# Shaping a helical minibinder against TolC

TolC is an outer membrane channel of Pseudomonadota that serves as the exit duct for efflux pumps. The site on it is a long helical surface mixing hydrophobic, polar and charged side chains.

Target segment: MRQAVAESERAREALEAAQLELGSRVYEQYRAMTEGALRISALEQAVRSAEQVVKSSRMSFKGGVRSIVDVLNAEQQHVTALRDLAQARYAYLLAQVRLQSLAGKDRWATVDQANAYLTP

Starting binder, with 72 residues and two helices: DKKLKKAIKVAEEVEELFEEINELLEEREEVEEDGDIEDPEEKLEKLEKLDKKIAKLANEILDKIDKAIKIL

Folding the sequences together gives this model.
């Protein structure tokens, strides 16, 4: 009798720990998506700005006003901005995949069901 | 589950494309530091070819990601 009660309590405590861990991971992915959207928007603007700097630097170089180093730096900034944008969108995709994996498993339904028993 | 497997495959392809971009960025740095290229217009032309390849790969990554997000 006491052993069965102790096993029941350990099972309940293990379920509660799993619930907290799952909730923490869902929150982390949700936050990553929210922050990722802001980062993507900023990087889209950075790419557009870098494109204009490249165009301006090339015109100034042809006009003799700027050096080849200025053109090279502008072009490097543009390709770096493109890579950063691609990386930010990739991070967003990964966060969405992880969140849907968490939401699509029976674990999510199980957590909701267990929470109903634990909360009024 | 099938949608998640497709997204994971896209992620693997994207990671390979990022590795290619990183290699091109390293090559770009080598050309920029190459003292044997004394003609500024020749150096600019070589760097522009590399930058075009990098931009093409970055845009390919963006396209693959956009399609994967629509599937999800």
């Amino acid at each position: 009798m006491r052993q069965a009660v102790a096993e029941s309590e350990r099972a309940r405590e293990a379920l509660e720990a799993a619930q907290l861990e799952l909730g923490s991971r869902v929150y982390e992915q949700y936050r990553a998506m929210t922050e990722g959207a802001l980062r993507i928007s900023a990087l889209e603007q950075a790419v557009r700005s870098a494109e204009q700097v490249v165009k301006s630097s090339r015109m100034s170089f042809k006009g003799g006003v700027r050096s080849i180093v200025d053109v090279l730096n502008a072009e490097q900034q543009h390709v770096t901005a493109l890579r950063d944008l691609a990386q930010a969108r990739y991070a967003y995709l990964l966060a969405q995949v992880r969140l849907q994996s968490l939401a699509g498993k029976d674990r999510w339904a199980t957590v909701d069901q267990a929470n109903a028993y634990l909360t009024p | 589950d099938k949608k998640l497997k497709k997204a994971i495959k896209v992620a693997e392809e994207v990671e390979e494309l990022f590795e290619e971009i990183n290699e091109l960025l390293e090559e770009r740095e080598e050309v920029e530091e190459d003292g044997d290229i004394e003609d500024p217009e020749e150096k600019l032309e070589k760097l522009e070819k590399l930058d075009k390849k990098i931009a093409k790969l970055a845009n390919e990554i963006l396209d693959k990601i956009d399609k994967a997000i629509k599937i999800l």

All structures and outcomes here are computed from models of the interface, not measured. Each mutant is made from the running best and compared with it, and every change is in the binder.

## The ends of the helices

What does E32R/K43Q/L44I/L72A do? Binder E32 and K43 only graze the target, L44 rests on target I68, and terminal L72 meets target Q96, V97 and Q100. The mutant scores below the starting design. R32 hydrogen-bonds to target N73 and Q76 and I44 keeps its partner, but Q43 and A72 make no lasting contact. Losing the terminal leucine's packing may outweigh the new bonds.

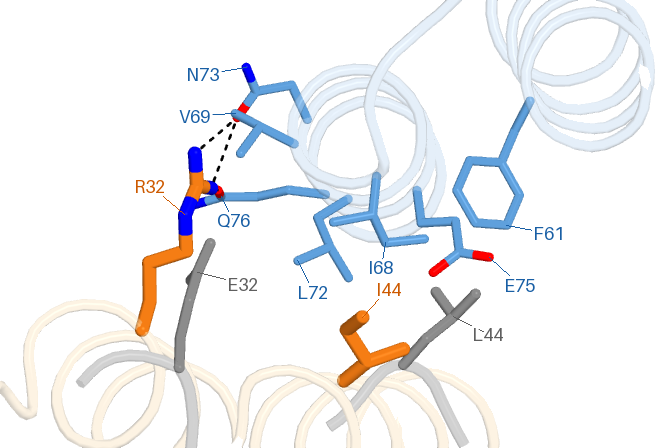
L44I and E32R near target I68, N73 and Q76, with old side chains gray, new ones orange and target residues blue. Only one of the repeated predictions is pictured each time, with dashes for its possible hydrogen bonds; the text follows the consensus of the predictions, so the two can differ.

How does L4Y/L62I fare? Binder L4 lies against target V97 and S101, and L62 against target L85, A86 and R89. Binding is predicted to weaken. I62 keeps the same partners, while Y4 retains only V97 and binder L72 stops packing on target Q100, so the ring may crowd this end.

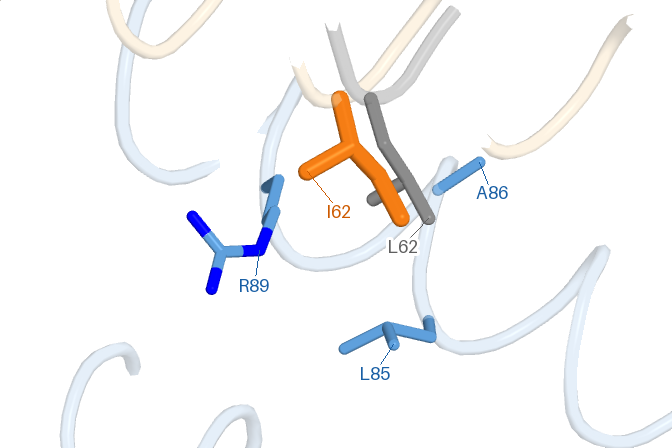
L62I beside target L85, A86 and R89.

What about L4I/L25V/I65V/I69L? Besides L4's contacts, binder L25 touches target R83, I65 touches target R89, Y90 and L93, and I69 touches target Y92. This mutant scores higher and becomes the running best. I4 shifts to target Q100, V25 nearly lets go, V65 keeps its partners and L69 adds L93. The hydrophobic fit may be better, though no single change can be credited.

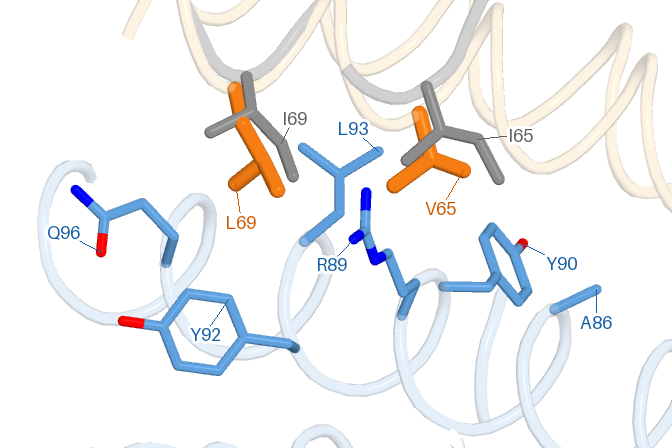
I65V and I69L near target R89, Y90, Y92 and L93.

What follows from A55Y/L72T? Binder A55 hardly reaches target V79 and L82, while L72 packs against target Q96 and Q100. The pair is predicted to destabilize the complex greatly. Y55 contacts target H78 and L82, but T72 keeps only a backbone hydrogen bond to Q100. As with alanine, the lost terminal packing is a plausible cost.

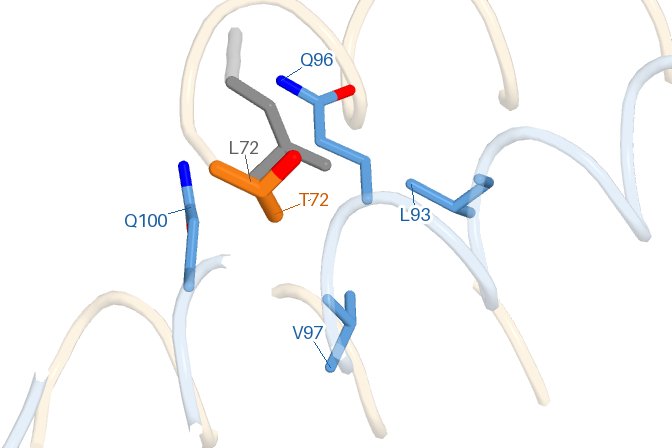
L72T near target Q96, V97 and Q100.

## Along the helical faces

How does R28F/A68R compare? Binder R28 leans on target Q76, and A68 on target L93. The mutant scores far below the running best, and no reliable binding arrangement emerges. Removing arginine from a polar patch may contribute, but there are no contacts to check.

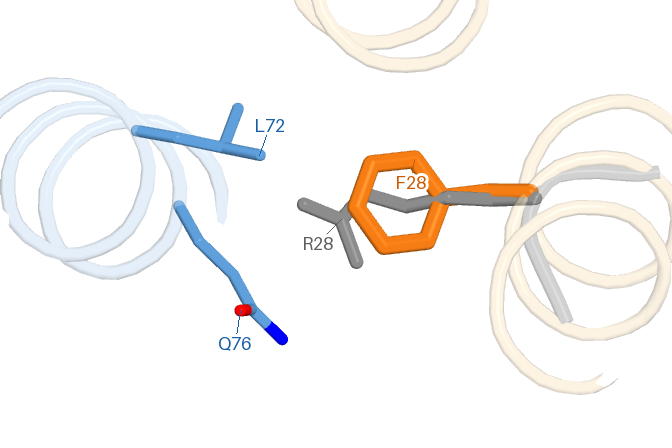
R28F near target L72 and Q76, with the mutant overlaid on the earlier design's pose.

What comes of E15W/F18L/I21F/R28Y? Binder E15 hydrogen-bonds to target Y90, F18 covers target A86, Q87 and Y90, I21 touches target R83, and R28 meets target Q76. Predicted binding weakens. The new rings find additional partners, including target Y117 for W15, but L18 loses Q87 and binder A11, A58 and I61 lose contacts. The added bulk may prop the helices away.

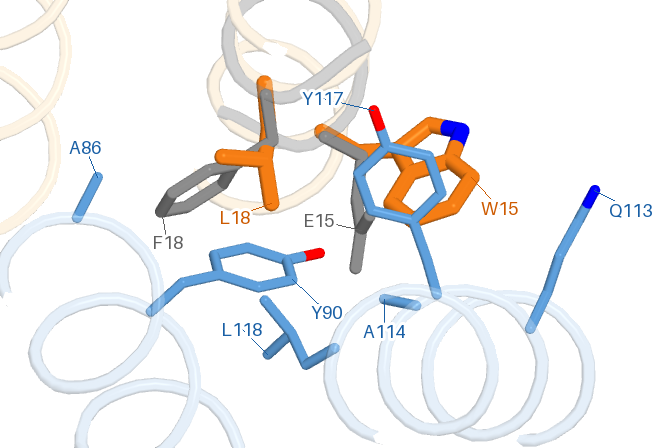
F18L and E15W near target A86, Y90 and Y117, with the old binder overlaid on the new pose.

Does I8K/I54M matter? Binder I8 just brushes target V97, and I54 sits against target V79. The score is essentially unchanged, so the running best stays. K8 packs on V97 and M54 on V79, suggesting that both positions accept long, flexible side chains.

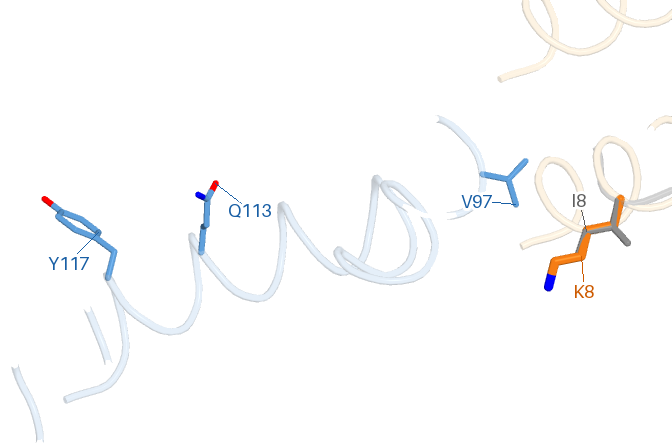
I8K near target V97, Q113 and Y117.

What happens with F18Q/L44N/E48Y/L72M? Binder F18 and L72 sit as before, L44 meets target I68, V69 and L72, and E48 lies near the like-charged target E75. The mutant scores far lower, and its placement is uncertain. Making two hydrophobic contacts polar could explain this, although the changes cannot be separated.

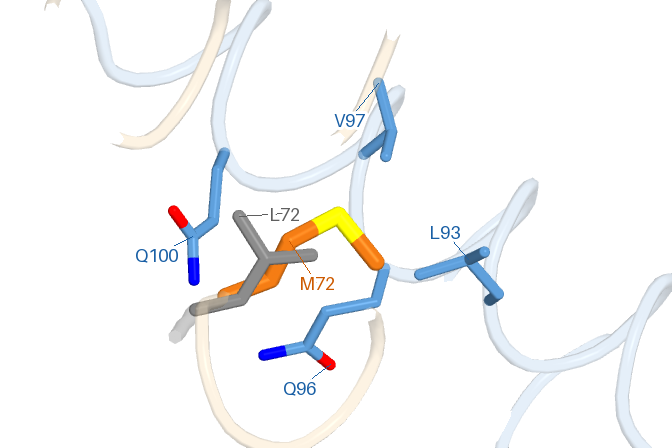
L72M near target Q96, V97 and Q100, with the mutant overlaid on the earlier design's pose.

And V14A/D51E? Binder V14 touches target Y90, and D51 touches target V79. A large loss of binding is predicted, with no dependable pose. Alanine offers Y90 less surface, and glutamate might carry negative charge closer to target E75, but both explanations are conjecture.

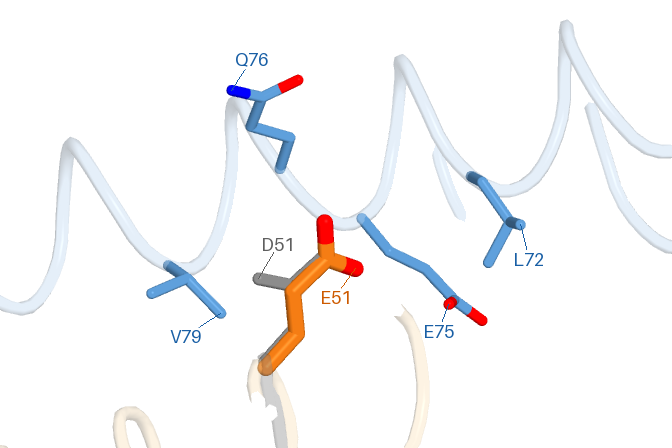
D51E near target E75, Q76 and V79.

Where does A11D/A55M lead? Binder A11 packs against target Y90, and A55 skims target V79 and L82. The mutant falls far below the running best in score. D11 hydrogen-bonds to Y90 and M55 reaches L82, so the contacts do not explain the drop well. Partly burying aspartate's charge may be costly.

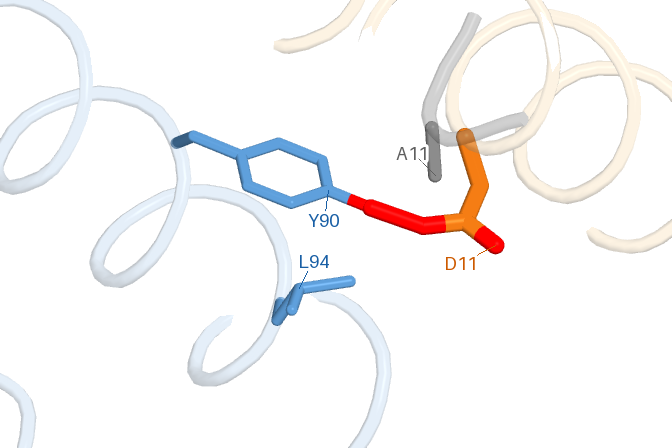
A11D beside target Y90 and L94.

What is the effect of V14P/L44I? Binder V14 meets target Y90, and L44 meets target I68, V69 and L72. The complex is predicted to be much less stable. I44 loses V69, and although P14 still touches Y90, binder A11 and E15 no longer pack there. Proline lacks the backbone NH that a helix needs and probably distorts this stretch.

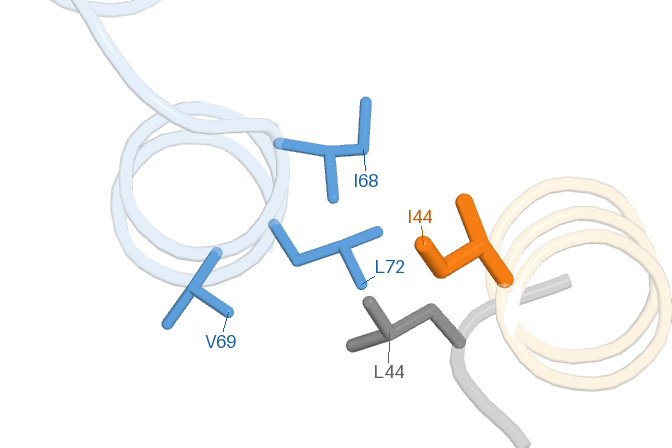
L44I near target I68, V69 and L72.

How about E32K/A55I? Binder E32 has only a glancing contact with target Q76, as A55 does with target V79 and L82. The pair is predicted to strengthen binding and is carried forward. K32 hydrogen-bonds to Q76, and I55 packs against both V79 and L82. Isoleucine may fill this gap better than tyrosine or methionine, though each comes with a different companion change.

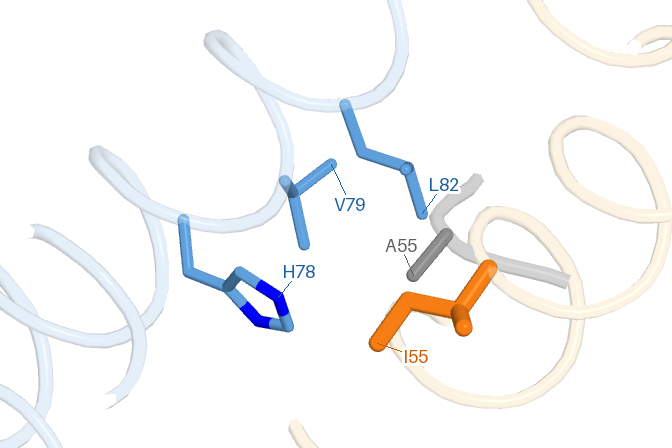
A55I near target H78, V79 and L82.

What does E15K/F18A bring? Binder E15 bonds to target Y90, and F18 spans target A86, Q87 and Y90. This mutant scores far below the new running best. The binder docks differently, with K15 against target R58 and A18 lacking a steady partner. The phenyl ring may help hold the first helix in register.

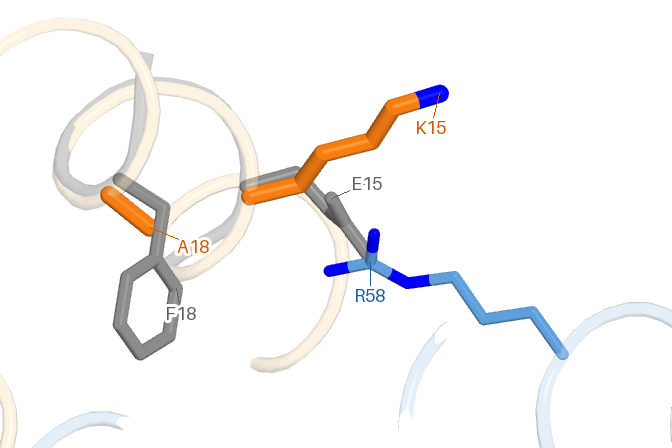
F18A and E15K with target R58, with the old binder overlaid on the new pose.

## Around target Q76 and R89

How does R28T/K32D turn out? Binder R28 packs on target Q76, and K32 hydrogen-bonds to it. Predicted binding is much weaker, and the model cannot place the binder with confidence. Shorter side chains may fail to reach Q76, and the loss of positive charge may matter near target E75.

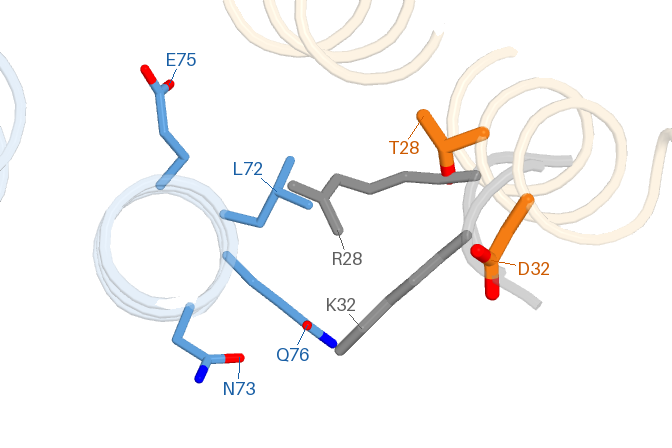
R28T and K32D near target N73, E75 and Q76.

What of R28I/L69I? Binder R28 contacts target Q76, and L69 contacts target Y92, L93 and Q96. The score drops steeply, with no trustworthy pose. The starting design docks with isoleucine at 69, so suspicion falls more on the loss of R28.

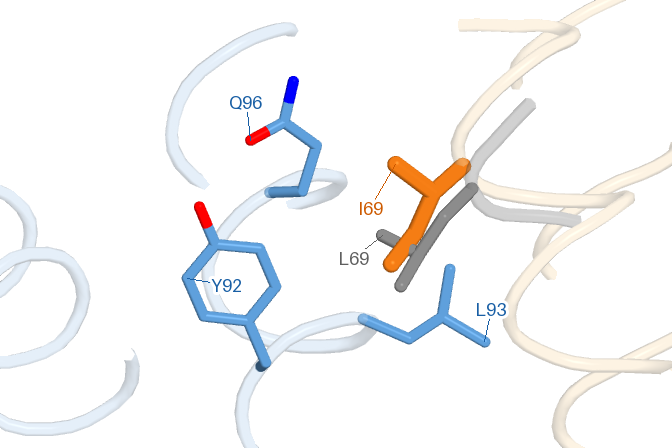
L69I near target Y92, L93 and Q96.

What results from E29H/K32Q/V65Y/L69H? Binder E29 grazes target Q76 and K32 bonds to it, while V65 and L69 together cover target R89, Y90, Y92, L93 and Q96. Severe destabilization is predicted, and the docking is unresolved. Rings at 65 and 69 may not fit where aliphatic side chains do.

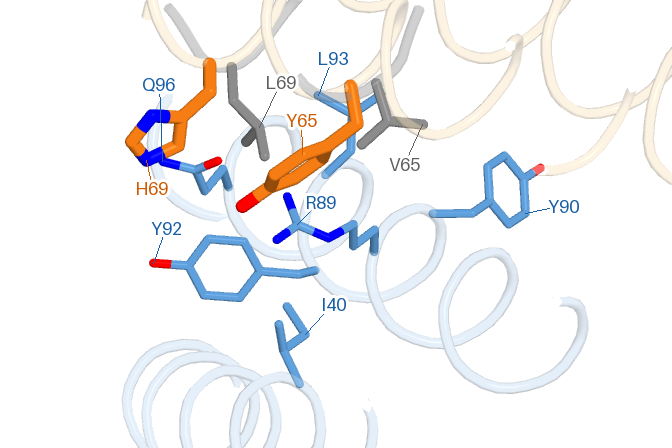
V65Y and L69H near target R89, Y90, Y92 and L93.

How does D51K/L62E perform? Binder D51 touches target V79 close to the like-charged target E75, and L62 packs on target L85, A86 and R89. The mutant scores above the running best and replaces it. K51 forms a salt bridge with E75, hydrogen-bonds to target H78 and keeps V79. E62 pairs with R89, though it lies near target E44. Better charge matching probably outweighs some lost contact with target Y90.

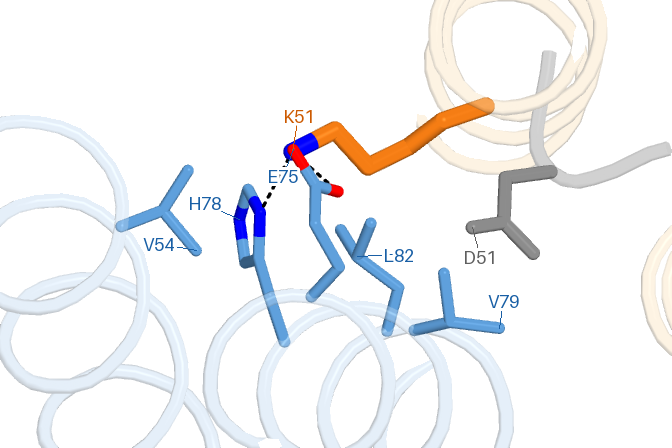
D51K near target E75, H78 and V79.

What does E62D/A68R yield? Binder E62 forms a salt bridge with target R89, and A68 touches target L93. The changes are predicted to weaken binding. D62 keeps the bridge, R68 adds a hydrogen bond to target Q100, and binder I8 loses target V97. The contacts give no clear reason, though both mutants with R68 score lower.

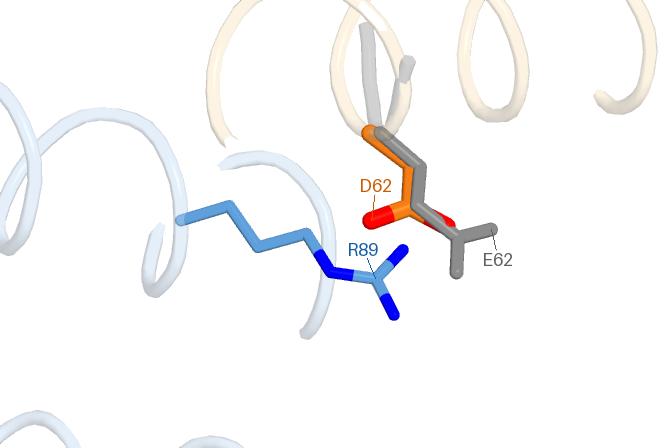
E62D beside target R89.

What about E29D/E62R? Binder E29 scarcely meets target Q76, and E62 pairs with target R89 while lying near target E44. The score is about level, and the running best is kept. D29 remains peripheral, and R62 packs on R89 without a salt bridge. That bridge thus seems dispensable, which hints that K51 supplies more of the earlier gain.

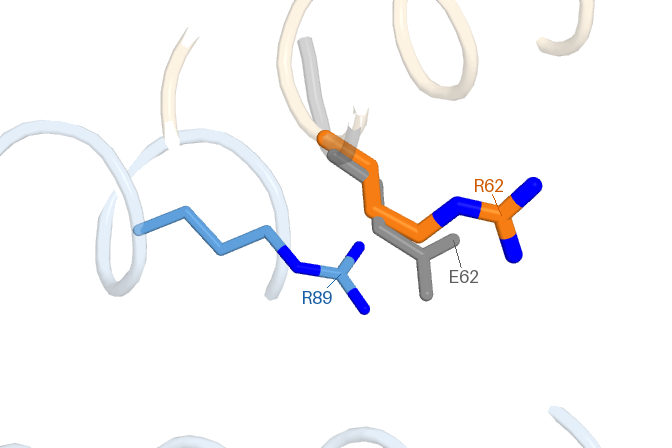
E62R beside target R89.

## The whole interface

The best design overall carries L4I/L25V/E32K/D51K/A55I/L62E/I65V/I69L. It scores far above the starting design, and its interface is predicted with confidence.

Final binder: DKKIKKAIKVAEEVEELFEEINELVEEREEVKEDGDIEDPEEKLEKLEKLKKKIIKLANEIEDKVDKALKIL

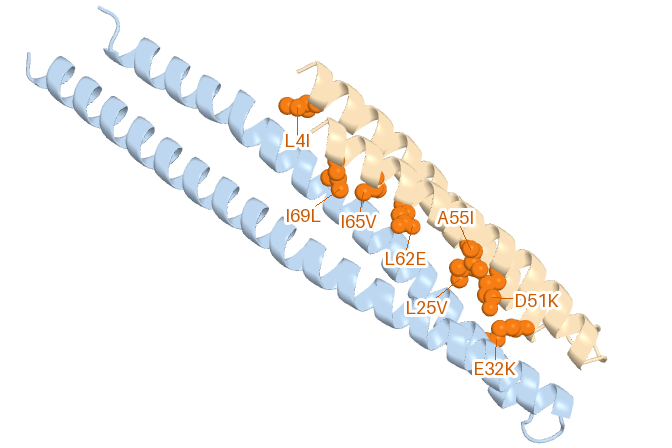
The final complex, with the target pale blue, the binder pale orange and side chains that differ from the start as orange spheres.

What does this target want from a binder? Because the changes come in groups, preferences at single positions remain inferences. The predictions favor hydrophobic contact along the whole site: binder L44 against target F61, I68 and V71, I55 against target L82, and F18 over target A86 and Q87. Further along, they favor aliphatic V65 and L69 around target Y92 and L93, with terminal L72 against target Q96, V97 and Q100.

Around target E75 and Q76, they favor long, positive side chains, namely binder R28, K32 and K51. Binder positions 8, 54 and 62 appear more forgiving. The predictions count against replacing binder R28, shrinking F18 or L72, placing proline at 14 or acid at 11 or 51, and adding bulk at 65 or 68. New contacts alone do not ensure a higher score, especially when existing packing is lost.